# Nanobody edits against a BrnT family toxin

A phenylalanine on a loop of the target, a bacterial BrnT family toxin, was the landmark of the binding site, with aliphatic side chains of the starting nanobody gathered around it. All structures and binding effects described here came from computation, and none from measurement.

Target sequence: MEIEFDPAKNERNIAERGISFDQASQFDFSTARIVEDTRHNYPERRFQALGLLADRLYMLVFAPIAGGIRVISLRKANKREVRRYEQTP

Starting nanobody: QLQLVESGGGLVQAGGSLRLSCTASGSTAMMGWFRQGPGKEREFVAVIVVRSGSTYYVDSVKGRFTISRDNAKNTLYLQMNSLKSEDTAVYYCAAIASTRSLSLYWGKGTRVTVSS

Modelled complex:
């Protein structure tokens, strides 16, 4: 498997947001907008991808790792993020 | 299936330069380099976001390595200057395919040996 995540974080995300990190496997990278996540001094390089999952815009935070990708966060995009995505071709 | 083919590895003296290449057989959203030194885990080196051209590096290579891409040839490059013995590693090309799914692919690696 090339996608991994913290099981406790995933359980919390399911409980709070109704979405499993496993669904990141269906994230649409063909039109995603990707930037580095510099909000903190993380011990690993993290990236924010703004893109479609099941025809809705989501924010995926992930880190490249030796065996693949670690999913750190997956949530629906907020209004500002939706606006930003729609303004750029 | 996306295929990634690396080349350009070799033996070089400290302070020298090498340029690695990686050609992808299809569309990519992100491409990058990882490396695995003797007795170490594979670590992130550099990545380029294909759509924006934005680049990101691990701190230990900033100012010495440059990642770039030729869009027409679908080829990723890593220009490695001022090489140090600690840069000795197998360098792996990695890519996230530009598809409606998260699809991660790896090359077989190309060996770089930096001698003192």
């Amino acid at each position: 498997m090339e996608i991994e995540f913290d099981p406790a974080k995933n359980e919390r995300n399911i409980a709070e947001r109704g979405i499993s990190f496993d669904q990141a496997s269906q994230f649409d990278f063909s039109t995603a907008r990707i930037v580095e996540d510099t909000r903190h001094n993380y011990p690993e390089r993290r990236f924010q991808a703004l893109g479609l999952l099941a025809d809705r815009l989501y924010m995926l935070v992930f880190a490249p790792i030796a065996g693949g990708i670690r999913v750190i966060s997956l949530r629906k995009a907020n209004k500002r993020e939706v606006r930003r995505y729609e303004q750029t071709p | 299936q996306l295929q990634l083919v690396e080349s350009g590895g070799g033996l070089v003296q400290a302070g020298g330069s090498l340029r690695l290449s990686c050609t992808a057989s299809g569309s990519t959203a992100m491409m990058g380099w990882f490396r695995q030194g003797p007795g170490k885990e594979r670590e992130f080196v550099a990545v380029i976001v294909v759509r924006s051209g934005s680049t990101y590096y691990v701190d230990s290579v900033k100012g010495r390595f440059t990642i770039s891409r030729d869009n027409a040839k679908n080829t990723l490059y890593l220009q490695m200057n001022s090489l140090k013995s600690e840069d000795t590693a197998v360098y792996y090309c990695a890519a996230i395919a530009s598809t409606r799914s998260l699809s991660l692919y790896w090359g077989k690696g190309t060996r770089v040996t930096v001698s003192s």

Numbering is sequential along each chain and follows no antibody scheme. That phenylalanine, target F29, met binder A29, I96 and L102. The binder's CDR3 loop made backbone hydrogen bonds along target residues 25–30, while binder M30, V47, V49 and Y56 covered neighbouring strands. Each variant was made from the working design, the best up to that point, and compared with it.

1. R100→Q/S101→A/L104→R made the modelled interface deteriorate sharply. Binder R100 had rested against target D28, S101 had shared a backbone hydrogen bond with target F27, and L104 had covered target G68 and I69. The variant could not be placed reliably on the toxin, and this result alone did not show which edit was responsible. None was kept.

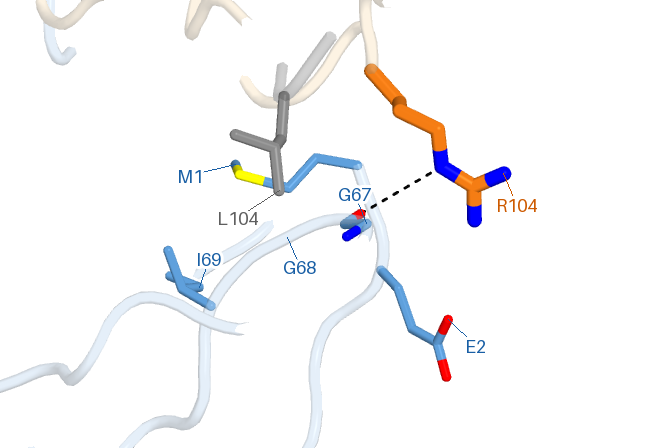
L104→R is shown with target M1, E2, G67, G68 and I69, with the old side chain gray, the new one orange and the target's residues blue. In every panel, a dashed line is a polar contact in that particular model; some don't hold up in repeat predictions, and the text doesn't count them.

2. With S101→F, the modelled interface was essentially unchanged. The serine's backbone bond to target F27 gave way to glancing contact between the phenylalanine and target residues 25–28. The ring apparently found little to bury itself against, and the working design kept its serine.

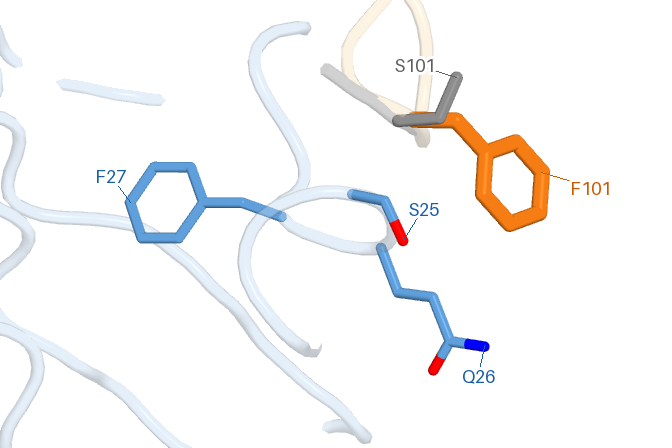
S101→F is shown beside target S25, Q26 and F27.

3. L104→N caused a large deterioration of the modelled interface. Leucine had lain against target G68 and I69, whereas the asparagine variant had no dependable binding geometry. The two side chains are similar in size, so a polar amide was probably a poor substitute for hydrocarbon on this patch. Leucine stayed.

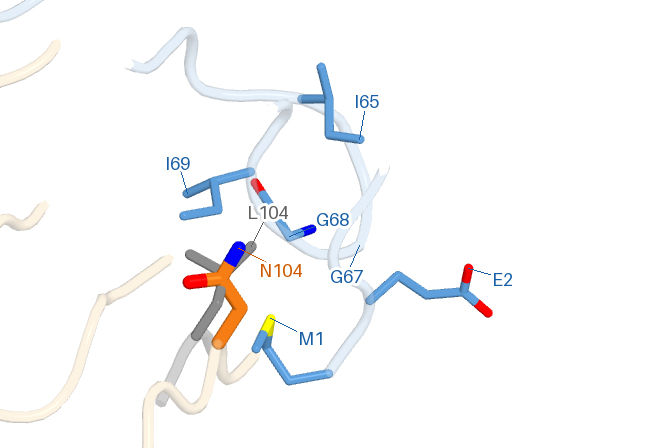
L104→N is shown with target M1, E2, I65, G67, G68 and I69.

4. Under L104→R alone, the modelled interface deteriorated severely. No clear arrangement replaced the leucine's contact with target G68 and I69, and the edit was dropped. It was enough by itself to produce a loss like that of variant 1. Together, the asparagine and arginine results suggested that this position needed a nonpolar side chain.

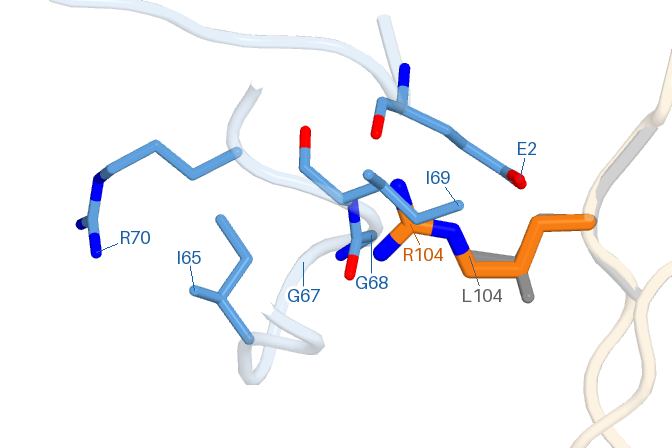
L104→R, laid onto the earlier design's pose, is shown with target E2, I65, G67, G68, I69 and R70.

5. V49→K left the modelled interface far worse. Valine had sat against target I34, on a strand, and with lysine the complex could no longer be modelled with confidence. A long, charged side chain was presumably hard to accommodate against that hydrophobic residue. The edit was not kept.

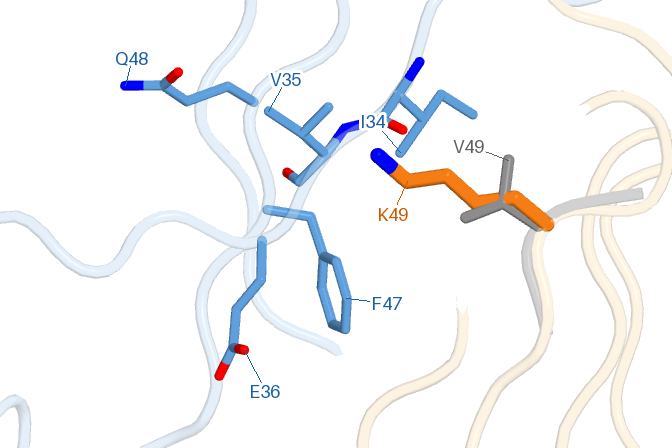
V49→K, laid onto the earlier design's pose, is shown with target I34, V35, E36, F47 and Q48.

6. After V49→I/T99→N/L102→M, the modelled interface deteriorated greatly. Binder V49 had touched target I34, and T99 had bonded through its backbone to target F29 and S30. Binder L102 had nestled among target I3, A24, S25, F29 and I69. The edits were chemically mild, yet no reliable placement survived, and their effects could not be separated here. The working design stood.

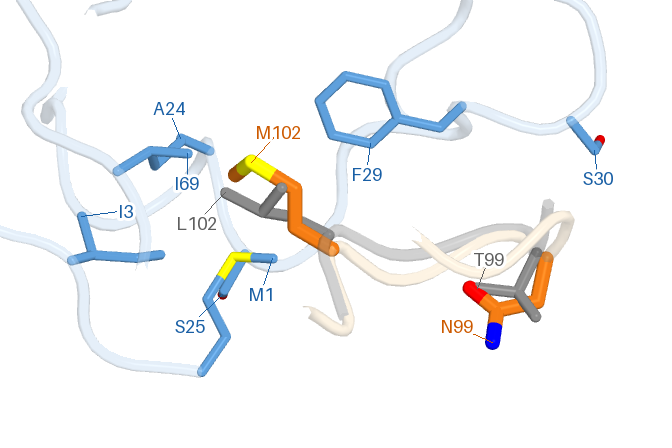
L102→M and T99→N are shown with target M1, I3, A24, S25, F29, S30 and I69.

7. M30→Y/R51→V/S98→D brought a steep deterioration in the modelled interface. Binder M30 had fitted against target I34, F47 and F62, R51 had run alongside target R33, and S98 had only grazed target F29 and S30. Crowding by tyrosine, loss of the arginine's reach or the new negative charge could each have contributed. The variant gave no trustworthy structure to distinguish them and was set aside.

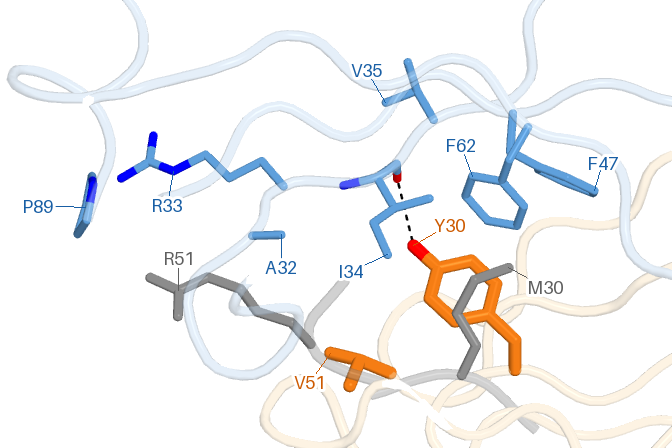
M30→Y and R51→V are shown with target A32, R33, I34, V35, F47, F62 and P89.

8. With V49→I on its own, the modelled interface improved. Isoleucine met target I34 just as valine had, and its extra carbon probably filled the space better while keeping the branched, nonpolar character that lysine lacked. This pointed to T99→N, L102→M or the combination of edits as the trouble in variant 6. I49 entered the working design.

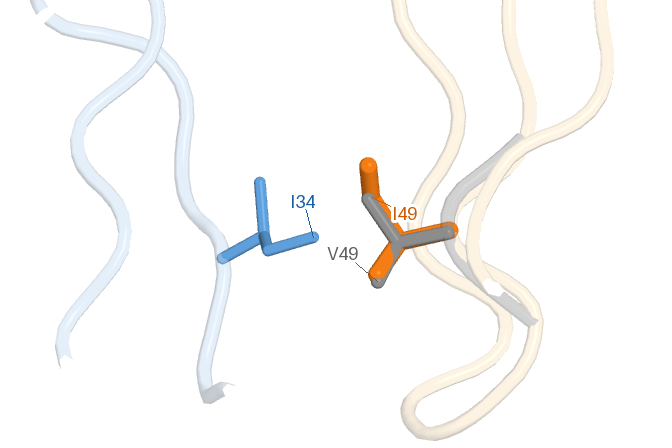
V49→I is shown next to target I34.

9. L102→P made the modelled interface deteriorate drastically. Leucine had occupied the pocket formed by target I3, A24, S25, F29 and I69 while bonding through its backbone to target S25. Proline is shorter, restricts the backbone and has no amide hydrogen to donate, so it plausibly disturbed both roles. The variant found no convincing fit and was discarded.

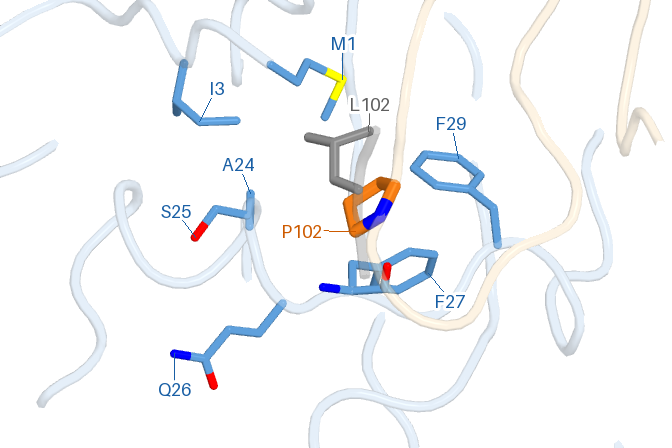
L102→P is shown with target M1, I3, A24, S25, Q26, F27 and F29.

10. Y56→D improved the modelled interface. Tyrosine had leaned on target E36 and F47 and hydrogen-bonded to the E36 backbone. Aspartate still touched E36, bringing like charges close, but formed a salt bridge with target R45. Elsewhere, binder D59 lost its own bridge to R45, and binder F34 lost contact with target P64 and I65. The new charge pairing apparently outweighed these costs, and D56 was carried forward.

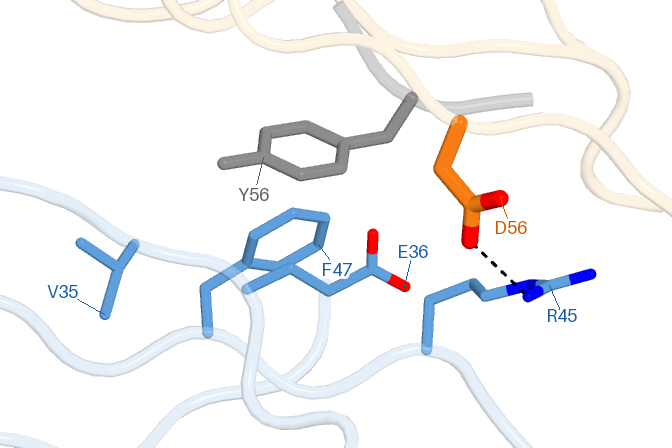
Y56→D is shown with target V35, E36, R45 and F47.

11. Following L102→K, the modelled interface deteriorated heavily. Leucine had filled its pocket beside target F29 and made backbone bonds to target S25 and F27, but the lysine variant could not be positioned with any certainty. Lysine, unlike proline, can make the same backbone bonds, so the likely problem was a charge in a hydrophobic pocket. Leucine was retained.

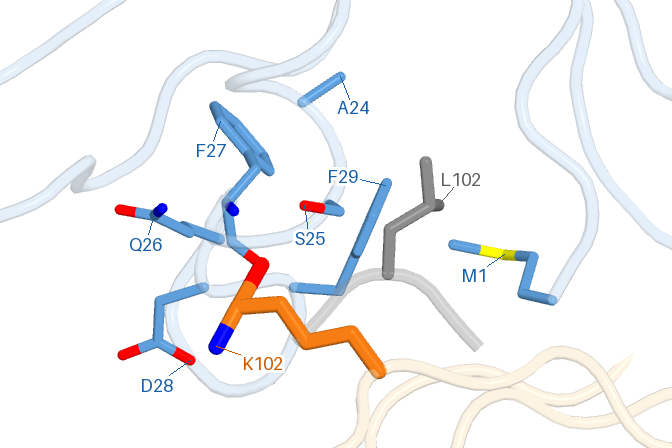
L102→K is shown with target M1 and residues A24 through F29.

12. R51→E led to a much poorer modelled interface. Arginine had lain against target R33, despite their shared charge, and had hydrogen-bonded to the backbone of target P89. Glutamate might have been expected to pair with R33, but no reliable complex emerged. The arginine's length and ability to donate hydrogen bonds seemed to count for more than the repulsion, and it stayed.

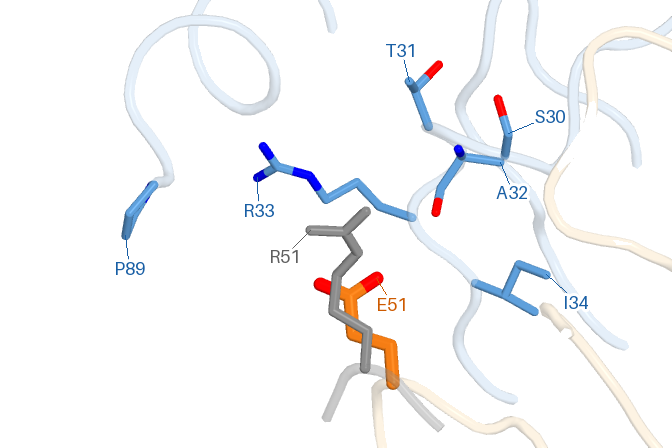
R51→E is shown with target S30, T31, A32, R33, I34 and P89.

13. With S98→A/T99→V/S101→F, the modelled interface held about level. Alanine skimmed target F29 and S30 as serine had. Binder V99 kept the backbone bonds to those residues, and F101 kept the one to target F27. These positions seemed to act mainly through their main chain, with little need for hydroxyl groups. The edits were not adopted.

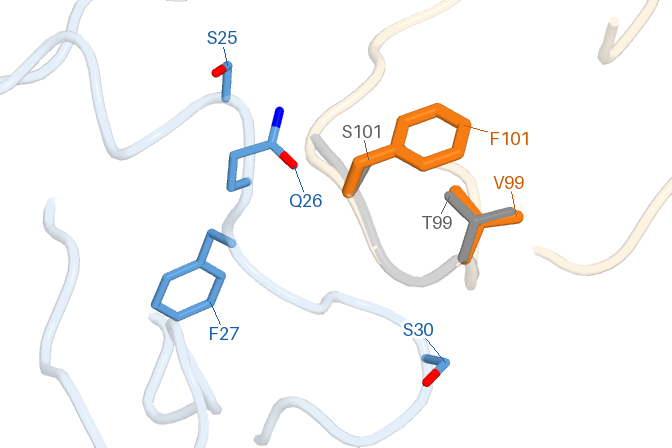
T99→V and S101→F are shown with target S25, Q26, F27 and S30.

14. R51→S produced a large deterioration in the modelled interface. Serine removed the repulsion with target R33, but was probably too short to lie along that residue or reach target P89, and the variant had no well-defined placement. Since a neutral replacement fared poorly too, losing the arginine's contacts was a likelier explanation than charge reversal alone. R51 remained.

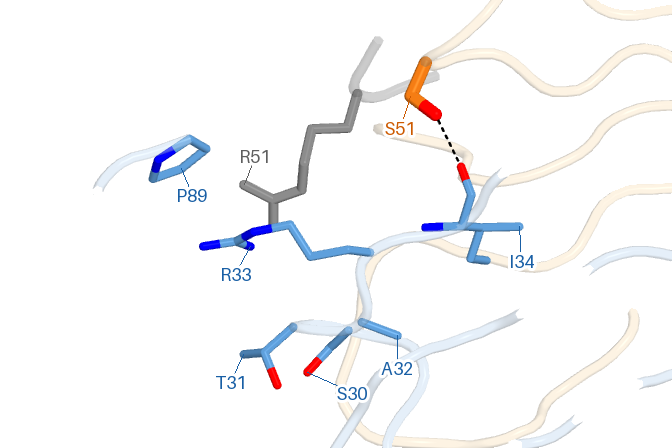
R51→S is shown with target residues S30 through I34 and P89.

15. On M30→I, the modelled interface deteriorated substantially. Isoleucine still contacted target I34 and F62 but lost the methionine's contact with target F47. Both residues are hydrophobic, so shape was the probable cause: a long, flexible side chain could span a patch that a shorter, β-branched one could not. Methionine was kept.

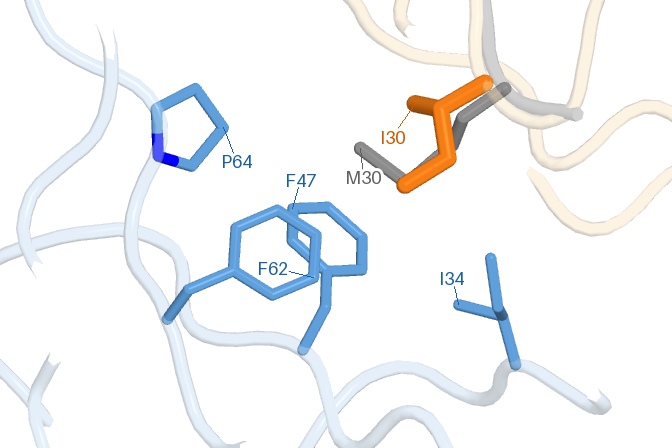
M30→I is shown with target I34, F47, F62 and P64.

16. T99→Y/S101→F/S103→A gave an improved modelled interface. Binder Y99 preserved the backbone bonds to target F29 and S30, F101 preserved the bond to target F27, and A103 brushed target M1 as lightly as serine had. These contacts did not explain the gain. S101→F had been neutral in an earlier background, but neither other edit was tested alone, so the credit belonged to the set. All three joined the working design.

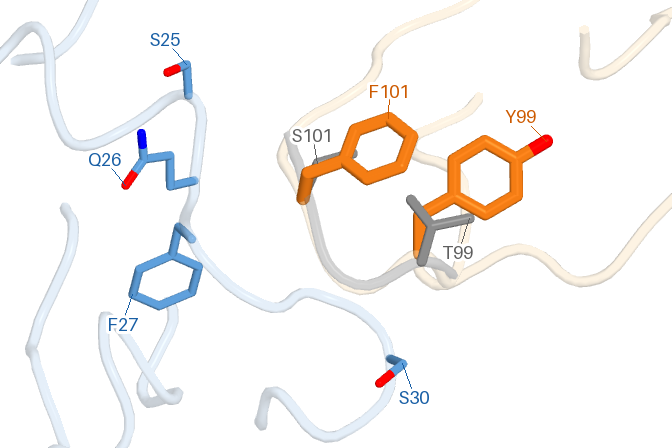
S101→F and T99→Y are shown with target S25, Q26, F27 and S30.

The best design overall was variant 16, which carried V49→I/Y56→D/T99→Y/S101→F/S103→A relative to the start. Its modelled interface was greatly improved over the starting nanobody's and was predicted with confidence.

Final nanobody: QLQLVESGGGLVQAGGSLRLSCTASGSTAMMGWFRQGPGKEREFVAVIIVRSGSTDYVDSVKGRFTISRDNAKNTLYLQMNSLKSEDTAVYYCAAIASYRFLALYWGKGTRVTVSS

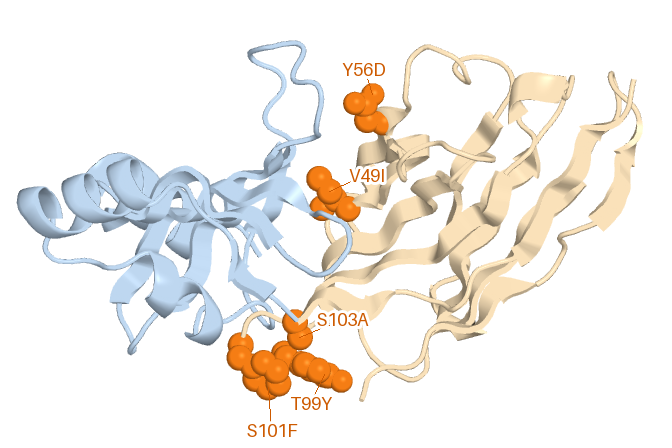
The whole final complex is shown with the target pale blue, the binder pale orange and the side chains that differ from the start as orange spheres.

Against this target, the predictions favored well-fitted nonpolar side chains on two patches. In CDR3, binder L102 filled the pocket around target F29 and L104 covered target G68 and I69, with both also reaching target M1 in the final model. Over the strands, binder M30 spanned target I34, F47 and F62, while I49 met target I34 and V35. Around these patches, the preferred binder residues were aspartate at 56, paired with target R45, and arginine at 51, reaching the target P89 backbone, even though each sat near a like charge. Binder positions 99 and 101 supplied backbone hydrogen bonds and accepted aromatic side chains, doing best as Y99 and F101 together with A103. The predictions disfavored lysine at binder position 49, lysine or proline at 102, polar or charged replacements at 104, isoleucine at 30, and shorter replacements for R51 that merely relieved its apparent charge clash.